# A nanobody at the surface of an acyl carrier protein

The starting design is a nanobody (VHH) that rests its CDR3 loop against a helix of the acyl carrier protein from Rhodoblastus, while CDR2 meets the end of that helix and the loop beyond it. The structures here are predictions, and every effect on binding is judged from their computed interface scores, with nothing measured.

Target sequence: MTSVPNDQQAMIDEILDVIATEGMIPRDKLQDEATIESLGLKSIDLVMILTAIEEKFDVYIPMDGSFQEAKDLKGLVEAISDHILKEKTAK

Starting nanobody: QVQLVESGGGLVQPGGSLRLSCAASRSIENVDSTGWYRQAPGKERESVASHRRGRPIRYADSVKGRFTISRDNAKNTVYLQMNSLKPEDTAVYYCTTFNRSLRELSWGQGTQVTVSS

Here is the predicted structure of the unmutated complex.
């Protein structure tokens, strides 16, 4: 054990784990520079991912097309992370 | 893959009501979510109503209190009750279902709703 991740980094790691599981992607392919296209993620994969995120973080995510507009992995993870934080602080 | 067919659209006066139906070609008892989207001419498609299993129903702010999503599992049908209709509700309405265990996301072909005097 060589480091203690901050709360935001722990959330990002959990999001990446969900993406790997639901997207059926090896975790080591989830690099910052990966694109949605290079990972082979389709609309159904994104819906699967968002559904699992709702369960894991106990938040509500509308299944509209806004998350489908992400161009790369970093953008998708940031959008999900921002949404989770917004939902939890709105209470 | 499940086929979804919307019906019940039409021309209605402002303040009127319509009930949209979305018939599914297979049982919808185990779907994880149902929803309705709409697209007005020249505009982006927008979520109108959605219901995820185990979660509260969500409505767009513009329709809250006027629209109600529901379903009848025995008839394999999803409904959208639209009351107090306004001209800005004019759009093509699409239903959708998502089945998580089957990894299946389905959309209908749409039904036109026109609200005009």

Residues are numbered sequentially along each chain, without an antibody scheme. In the binder's CDR3, F98 lies against target I44, V47, M48 and T51. Binder R100 and R103 both touch target M48 and form salt bridges with target E55 and D45, respectively. In CDR2, R52 pairs with target E54, R55 pairs with target D58, and R58 leans on target Y60.

All substitutions are in the binder. Each candidate is built from and compared with the reference, meaning the best design so far.

## CDR3 along the target helix

What happens when R100Y and R103Y put tyrosines into CDR3? The candidate ranks far worse. Besides their salt bridges, the arginines supply packing against target M48 and a hydrogen bond from R103 to the backbone of target E22. Tyrosine can pack but has no positive charge, which may be the problem, although no reliable pose emerges to show it.

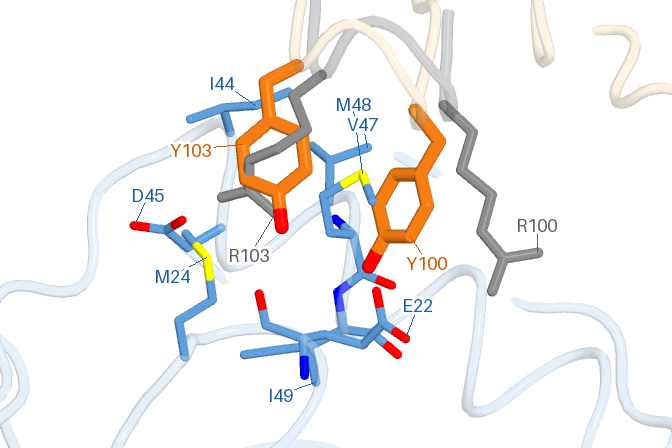
R100Y and R103Y are laid onto the earlier pose near target E22, D45 and M48, with old side chains in gray, new ones in orange and target residues in blue. Throughout, dashed lines are the polar contacts of just the one model drawn; the discussion ignores those that don't recur across predictions.

How do lysine and asparagine fare at the same positions, as R100K and R103N? They come out far behind in the prediction, and the binder cannot be placed with confidence. Lysine keeps the charge with a smaller head group, while asparagine gives up both charge and reach. Either could disturb the pairing with the target's acids.

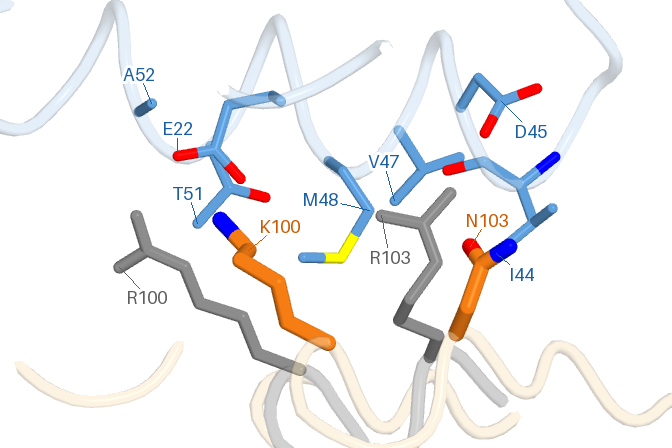
R100K and R103N are laid onto the earlier pose beside target D45, M48 and T51.

## The binder's loops and the acidic patch

What about R55N in CDR2 together with E104W in CDR3? This pair ranks worse. In the reference, binder R55 bridges to target D58 and bonds to the backbone of target E54, while binder E104 only grazes target I44. Losing the bridge is a plausible cost, but the new pose is uncertain and the bulky tryptophan may contribute.

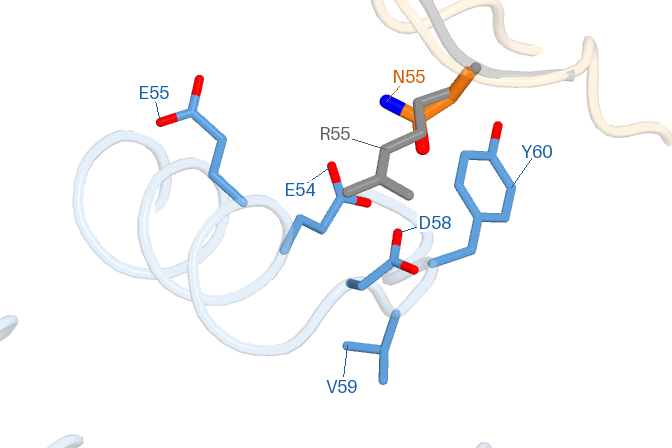
R55N is laid onto the earlier pose near target E54, D58 and Y60.

Can an aromatic ring serve in CDR2, through R52Y? The result is far inferior by the score. Binder R52 packs against target E54, Y60 and M63 while pairing with the charge of E54. Tyrosine could plausibly do only the packing, and the prediction settles on no dependable arrangement.

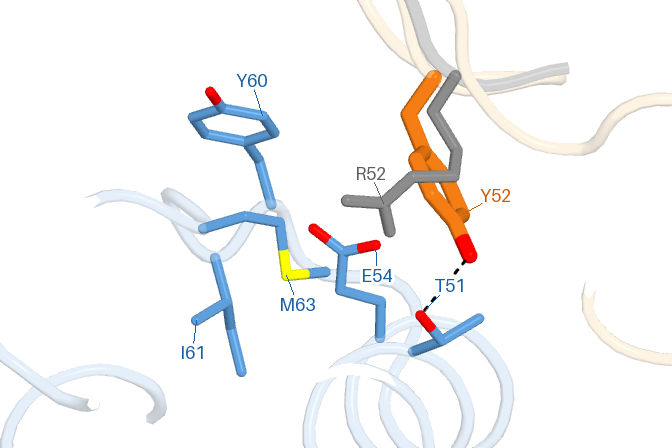
R52Y is shown with target E54, Y60 and M63.

Does T34I, a more hydrophobic side chain in CDR1, make a difference? It ranks about the same and is not kept. Neither threonine nor isoleucine holds a steady contact with the target, which fits the lack of change.

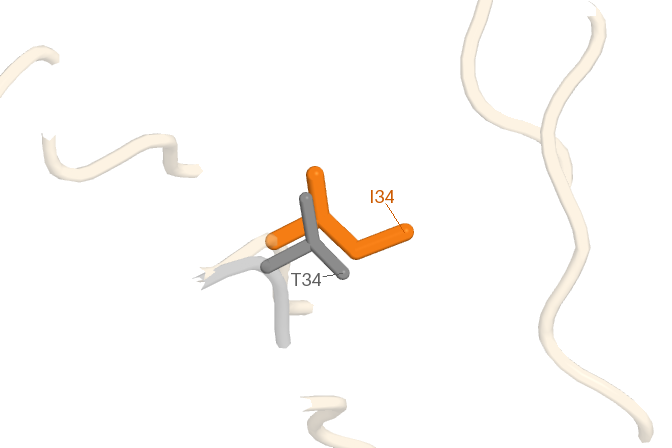
T34I is shown with no target residue near enough to draw.

And its neighbour, S33R? This candidate comes out roughly level, so the reference stays. The serine has no lasting contact, whereas arginine reaches target E54 for a salt bridge and lies against target M63. These contacts look suitable and do not explain why the ranking stands still.

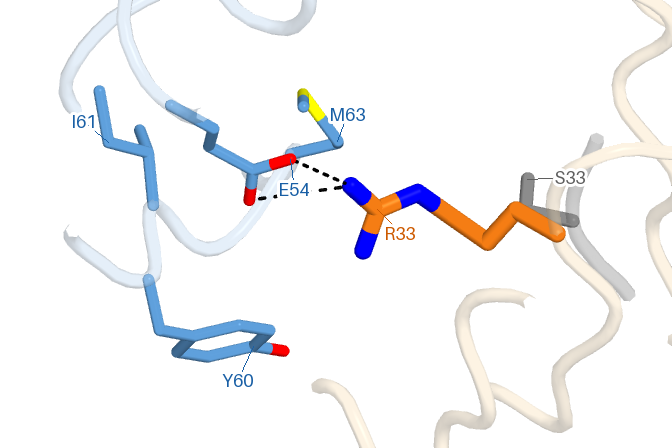
S33R is shown with target E54, I61 and M63.

Back in CDR3, what does R100H do alone? It ranks far worse, with no trustworthy pose. Histidine is shorter than arginine and mostly neutral, so it probably cannot both lie across target M48 and T51 and pair with target E55.

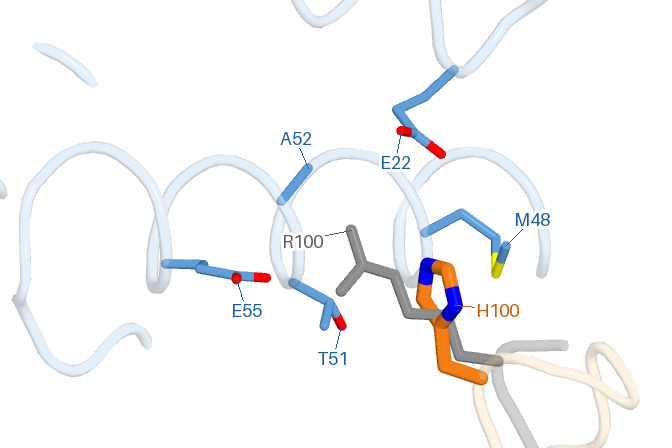
R100H is laid onto the earlier pose near target M48, T51 and E55.

What if S33R is combined with R58E? The pair comes out far ahead in the prediction and becomes the reference. Binder R33 again meets target E54 and M63, and now also bonds to the backbone of target I61. Binder E58 rests on target Y60, as the arginine did. The framework joins in: binder Y37 bonds to the backbone of target P62, and binder S47 bonds to target Y60 and touches P62. Binder R55 gives up its backbone bond to target E54.

Since S33R alone changes little, R58E matters in this combination, though its effect alone is unknown. Perhaps a negative charge eases repulsion among the binder's clustered arginines and lets them settle against the target.

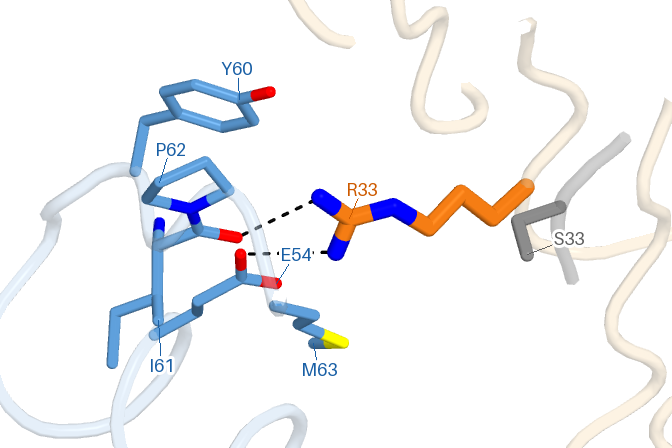
S33R is shown with target E54, I61, P62 and M63.

With both substitutions carried forward, how does R52F fare? It is far inferior by the score. In the reference, binder R52 pairs with target E54, packs against E54 and Y60, and bonds to the backbone of target V59. Phenylalanine touches only target T51, and binder R33 loses its bond to target I61. Together with R52Y, this suggests that a ring cannot replace the charged, hydrogen-bonding tip.

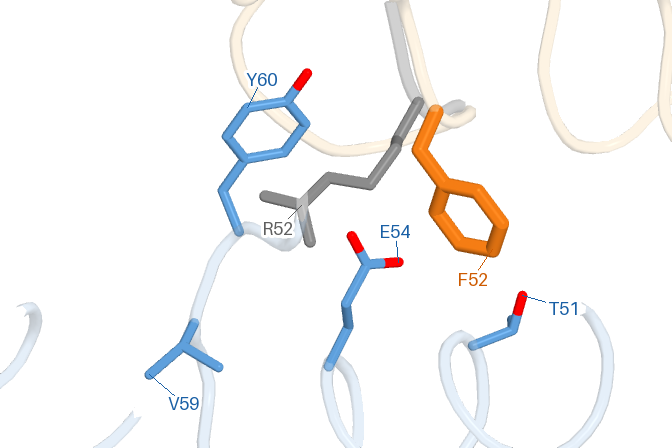
R52F is shown with target T51, E54, V59 and Y60.

What do R100N and R103Y do in this setting? The candidate ranks far worse and has no well-defined pose. Neither replacement can form the salt bridges that the arginines make to target E55 and D45. That is a likely cause, though the two effects cannot be separated.

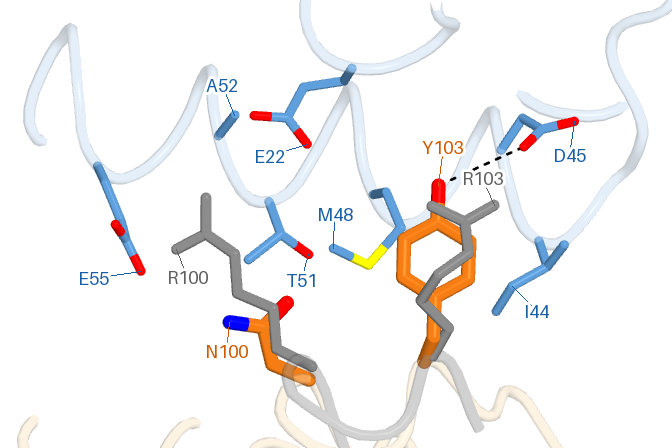
R100N and R103Y are shown with target D45, M48 and E55.

What follows when R55G removes a CDR2 side chain? The design falls far behind in the prediction. The bridge to target D58 disappears, and glycine makes no stable contact. Binder R33 and Y37 also lose their bonds to the target backbone, and binder R52 leaves target Y60. R55 may therefore help hold the binder in register with this loop, although glycine's flexibility could play a part too.

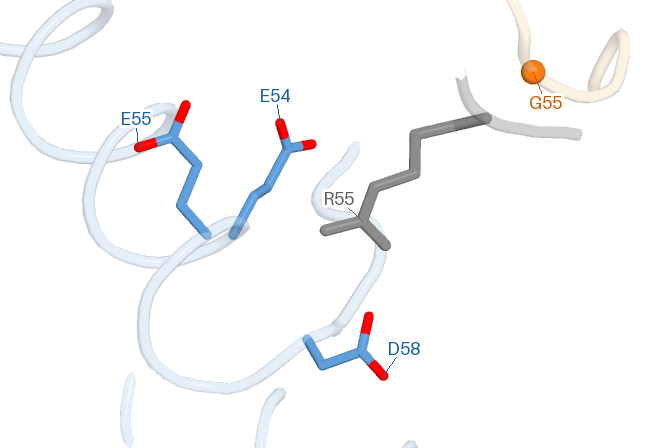
R55G is shown with target E54, E55 and D58.

How does a compact hydrophobic residue do in CDR1, as R33V? It ranks far worse. Valine keeps none of the arginine's contacts with target E54, I61 and M63. Binder Y37 loses its bond to target P62, and binder R52 lets go of target V59 and Y60. New contacts appear on the helix, with binder R52 against target T51 and binder R100 bonding to target T51 and the M48 backbone. They apparently do not make up for the losses along the loop.

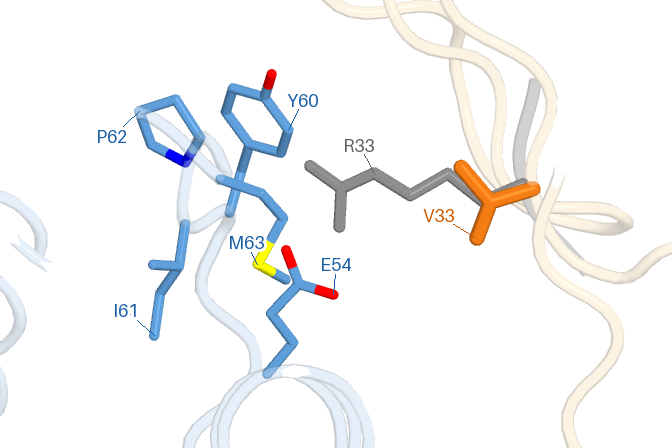
R33V is shown with target E54, I61 and M63.

## The hydrophobic patch and its surroundings

What does an added hydroxyl do, in F98Y? The candidate ranks worse. Tyrosine stays against target I44, V47 and M48 but loses T51. Binder L105 gains contact with target S43 and V47, while binder R100 stops packing against target M48 and T51, and binder R33 loses its backbone bond. The hydroxyl may shift the ring enough to disturb the surrounding fit.

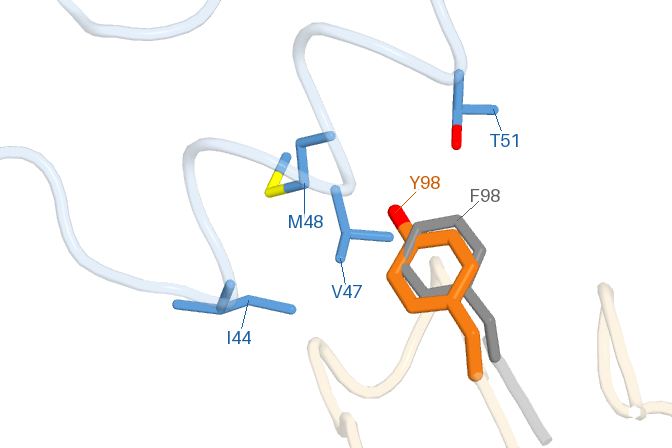
F98Y is shown with target I44, V47, M48 and T51.

How does R100Y fare by itself? It comes out far behind in the prediction, and the binder's placement is unresolved. Binder R103 is still present, so replacing R100 is enough to cause the drop. As with histidine, losing the salt bridge to target E55 is a reasonable explanation.

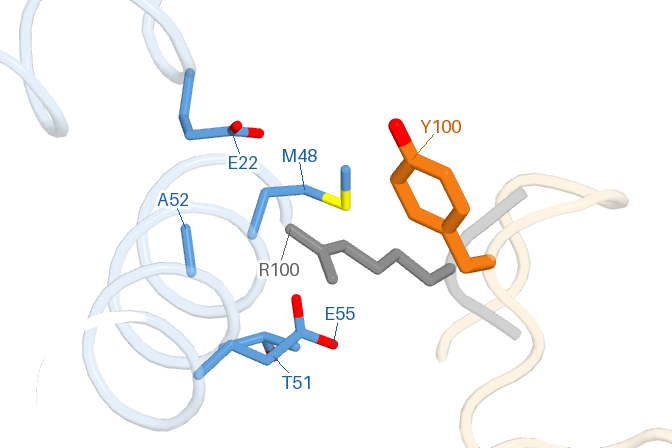
R100Y is laid onto the earlier pose near target M48, T51 and E55.

Can a flexible chain stand in for the ring, through F98M? The two designs are about equal by the score, and the reference keeps phenylalanine. Methionine touches target V47 and T51 but not I44 or M48. This suggests that a sizeable nonpolar side chain is sufficient here, even without a ring.

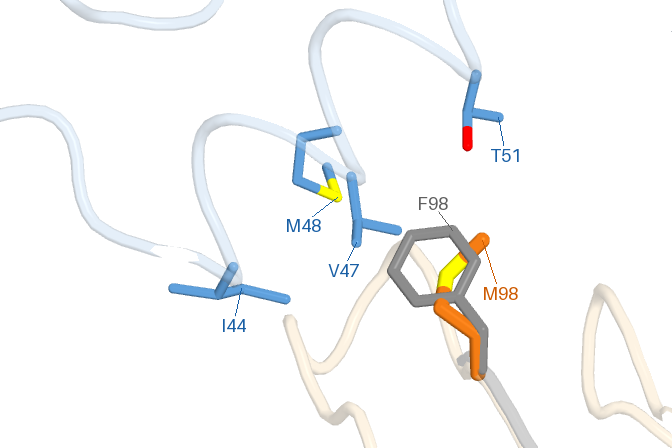
F98M is shown with target I44, V47, M48 and T51.

What if F98M comes with R33N? This candidate ranks far worse and yields no reliable pose. Because methionine alone is tolerated, suspicion falls on R33N. Asparagine is polar but short and uncharged, so it probably cannot reproduce the arginine's links to target E54, I61 and M63.

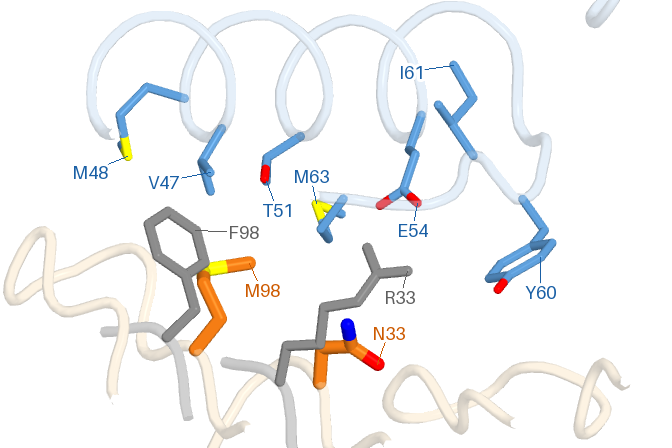
F98M and R33N are shown with target V47, T51, E54 and M63.

Does exchanging a CDR2 proline for serine, P56S, matter? It ranks better and is carried forward as the reference. Neither residue has a persistent contact with the target, yet over in CDR3, binder R103 gains packing against target I44, and binder L105 against target V47. Releasing proline's backbone constraint may let the nanobody seat differently, but the local contacts do not explain the gain.

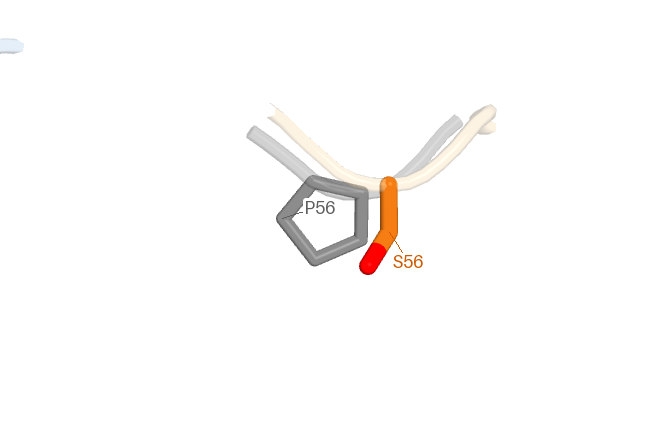
P56S is shown with no target residue near enough to draw.

What happens with F98E and R100Q together? The pair is far inferior by the score. Binder E98 touches target V47 and hydrogen-bonds to T51 but leaves I44 and M48. Binder Q100 retains only target M48, with no bridge to E55. Binder R33 loses target I61 and M63, and binder Y37 trades its bond to target P62 for packing against M63. A charge on the nonpolar patch and a missing salt bridge could each contribute.

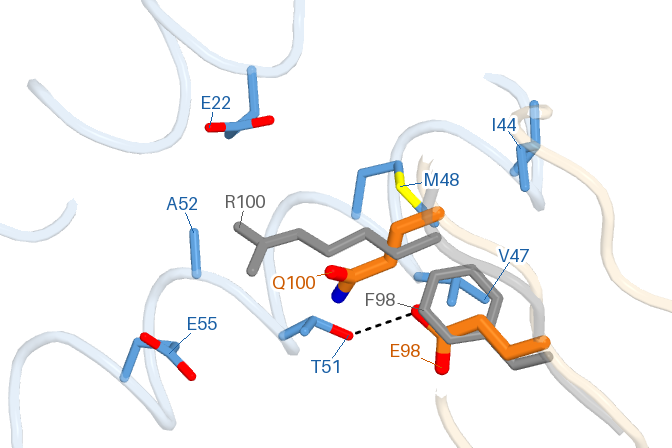
F98E and R100Q are shown with target V47, M48, T51 and E55.

## The whole interface

The best design overall carries S33R, P56S and R58E. It ranks far better than the start, and its predicted interface is moderately confident.

Final nanobody: QVQLVESGGGLVQPGGSLRLSCAASRSIENVDRTGWYRQAPGKERESVASHRRGRSIEYADSVKGRFTISRDNAKNTVYLQMNSLKPEDTAVYYCTTFNRSLRELSWGQGTQVTVSS

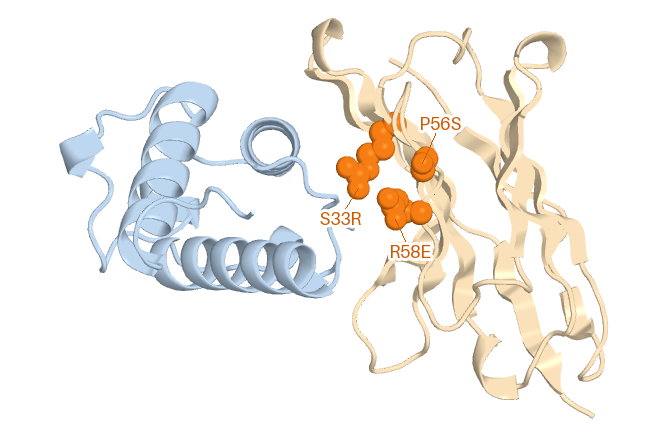
The whole final complex is shown with the target in pale blue, the binder in pale orange and the side chains that differ from the start as orange spheres.

The predictions favor a binder that meets this target's acids with long, positive side chains: R33 and R52 at target E54, R55 at target D58, and R100 at target E55. Binder R103 at target D45 fits the pattern, though it is never changed alone. Arginine seems well suited because its stem can pack while its tip forms salt bridges and backbone hydrogen bonds.

At binder position 98, the predictions favor a nonpolar side chain, phenylalanine or methionine, over the patch around target V47. They also favor glutamate at binder position 58 alongside R33, and serine over proline at 56. In that arrangement, framework residues Y37 and S47 engage the target loop around Y60 and P62.

The changes to avoid, as modelled, are aromatic or short neutral replacements for the salt-bridging arginines and added polarity at position 98. A new contact at the substituted position is not enough by itself, as the favored designs hold the target's helix and its neighbouring loop at the same time.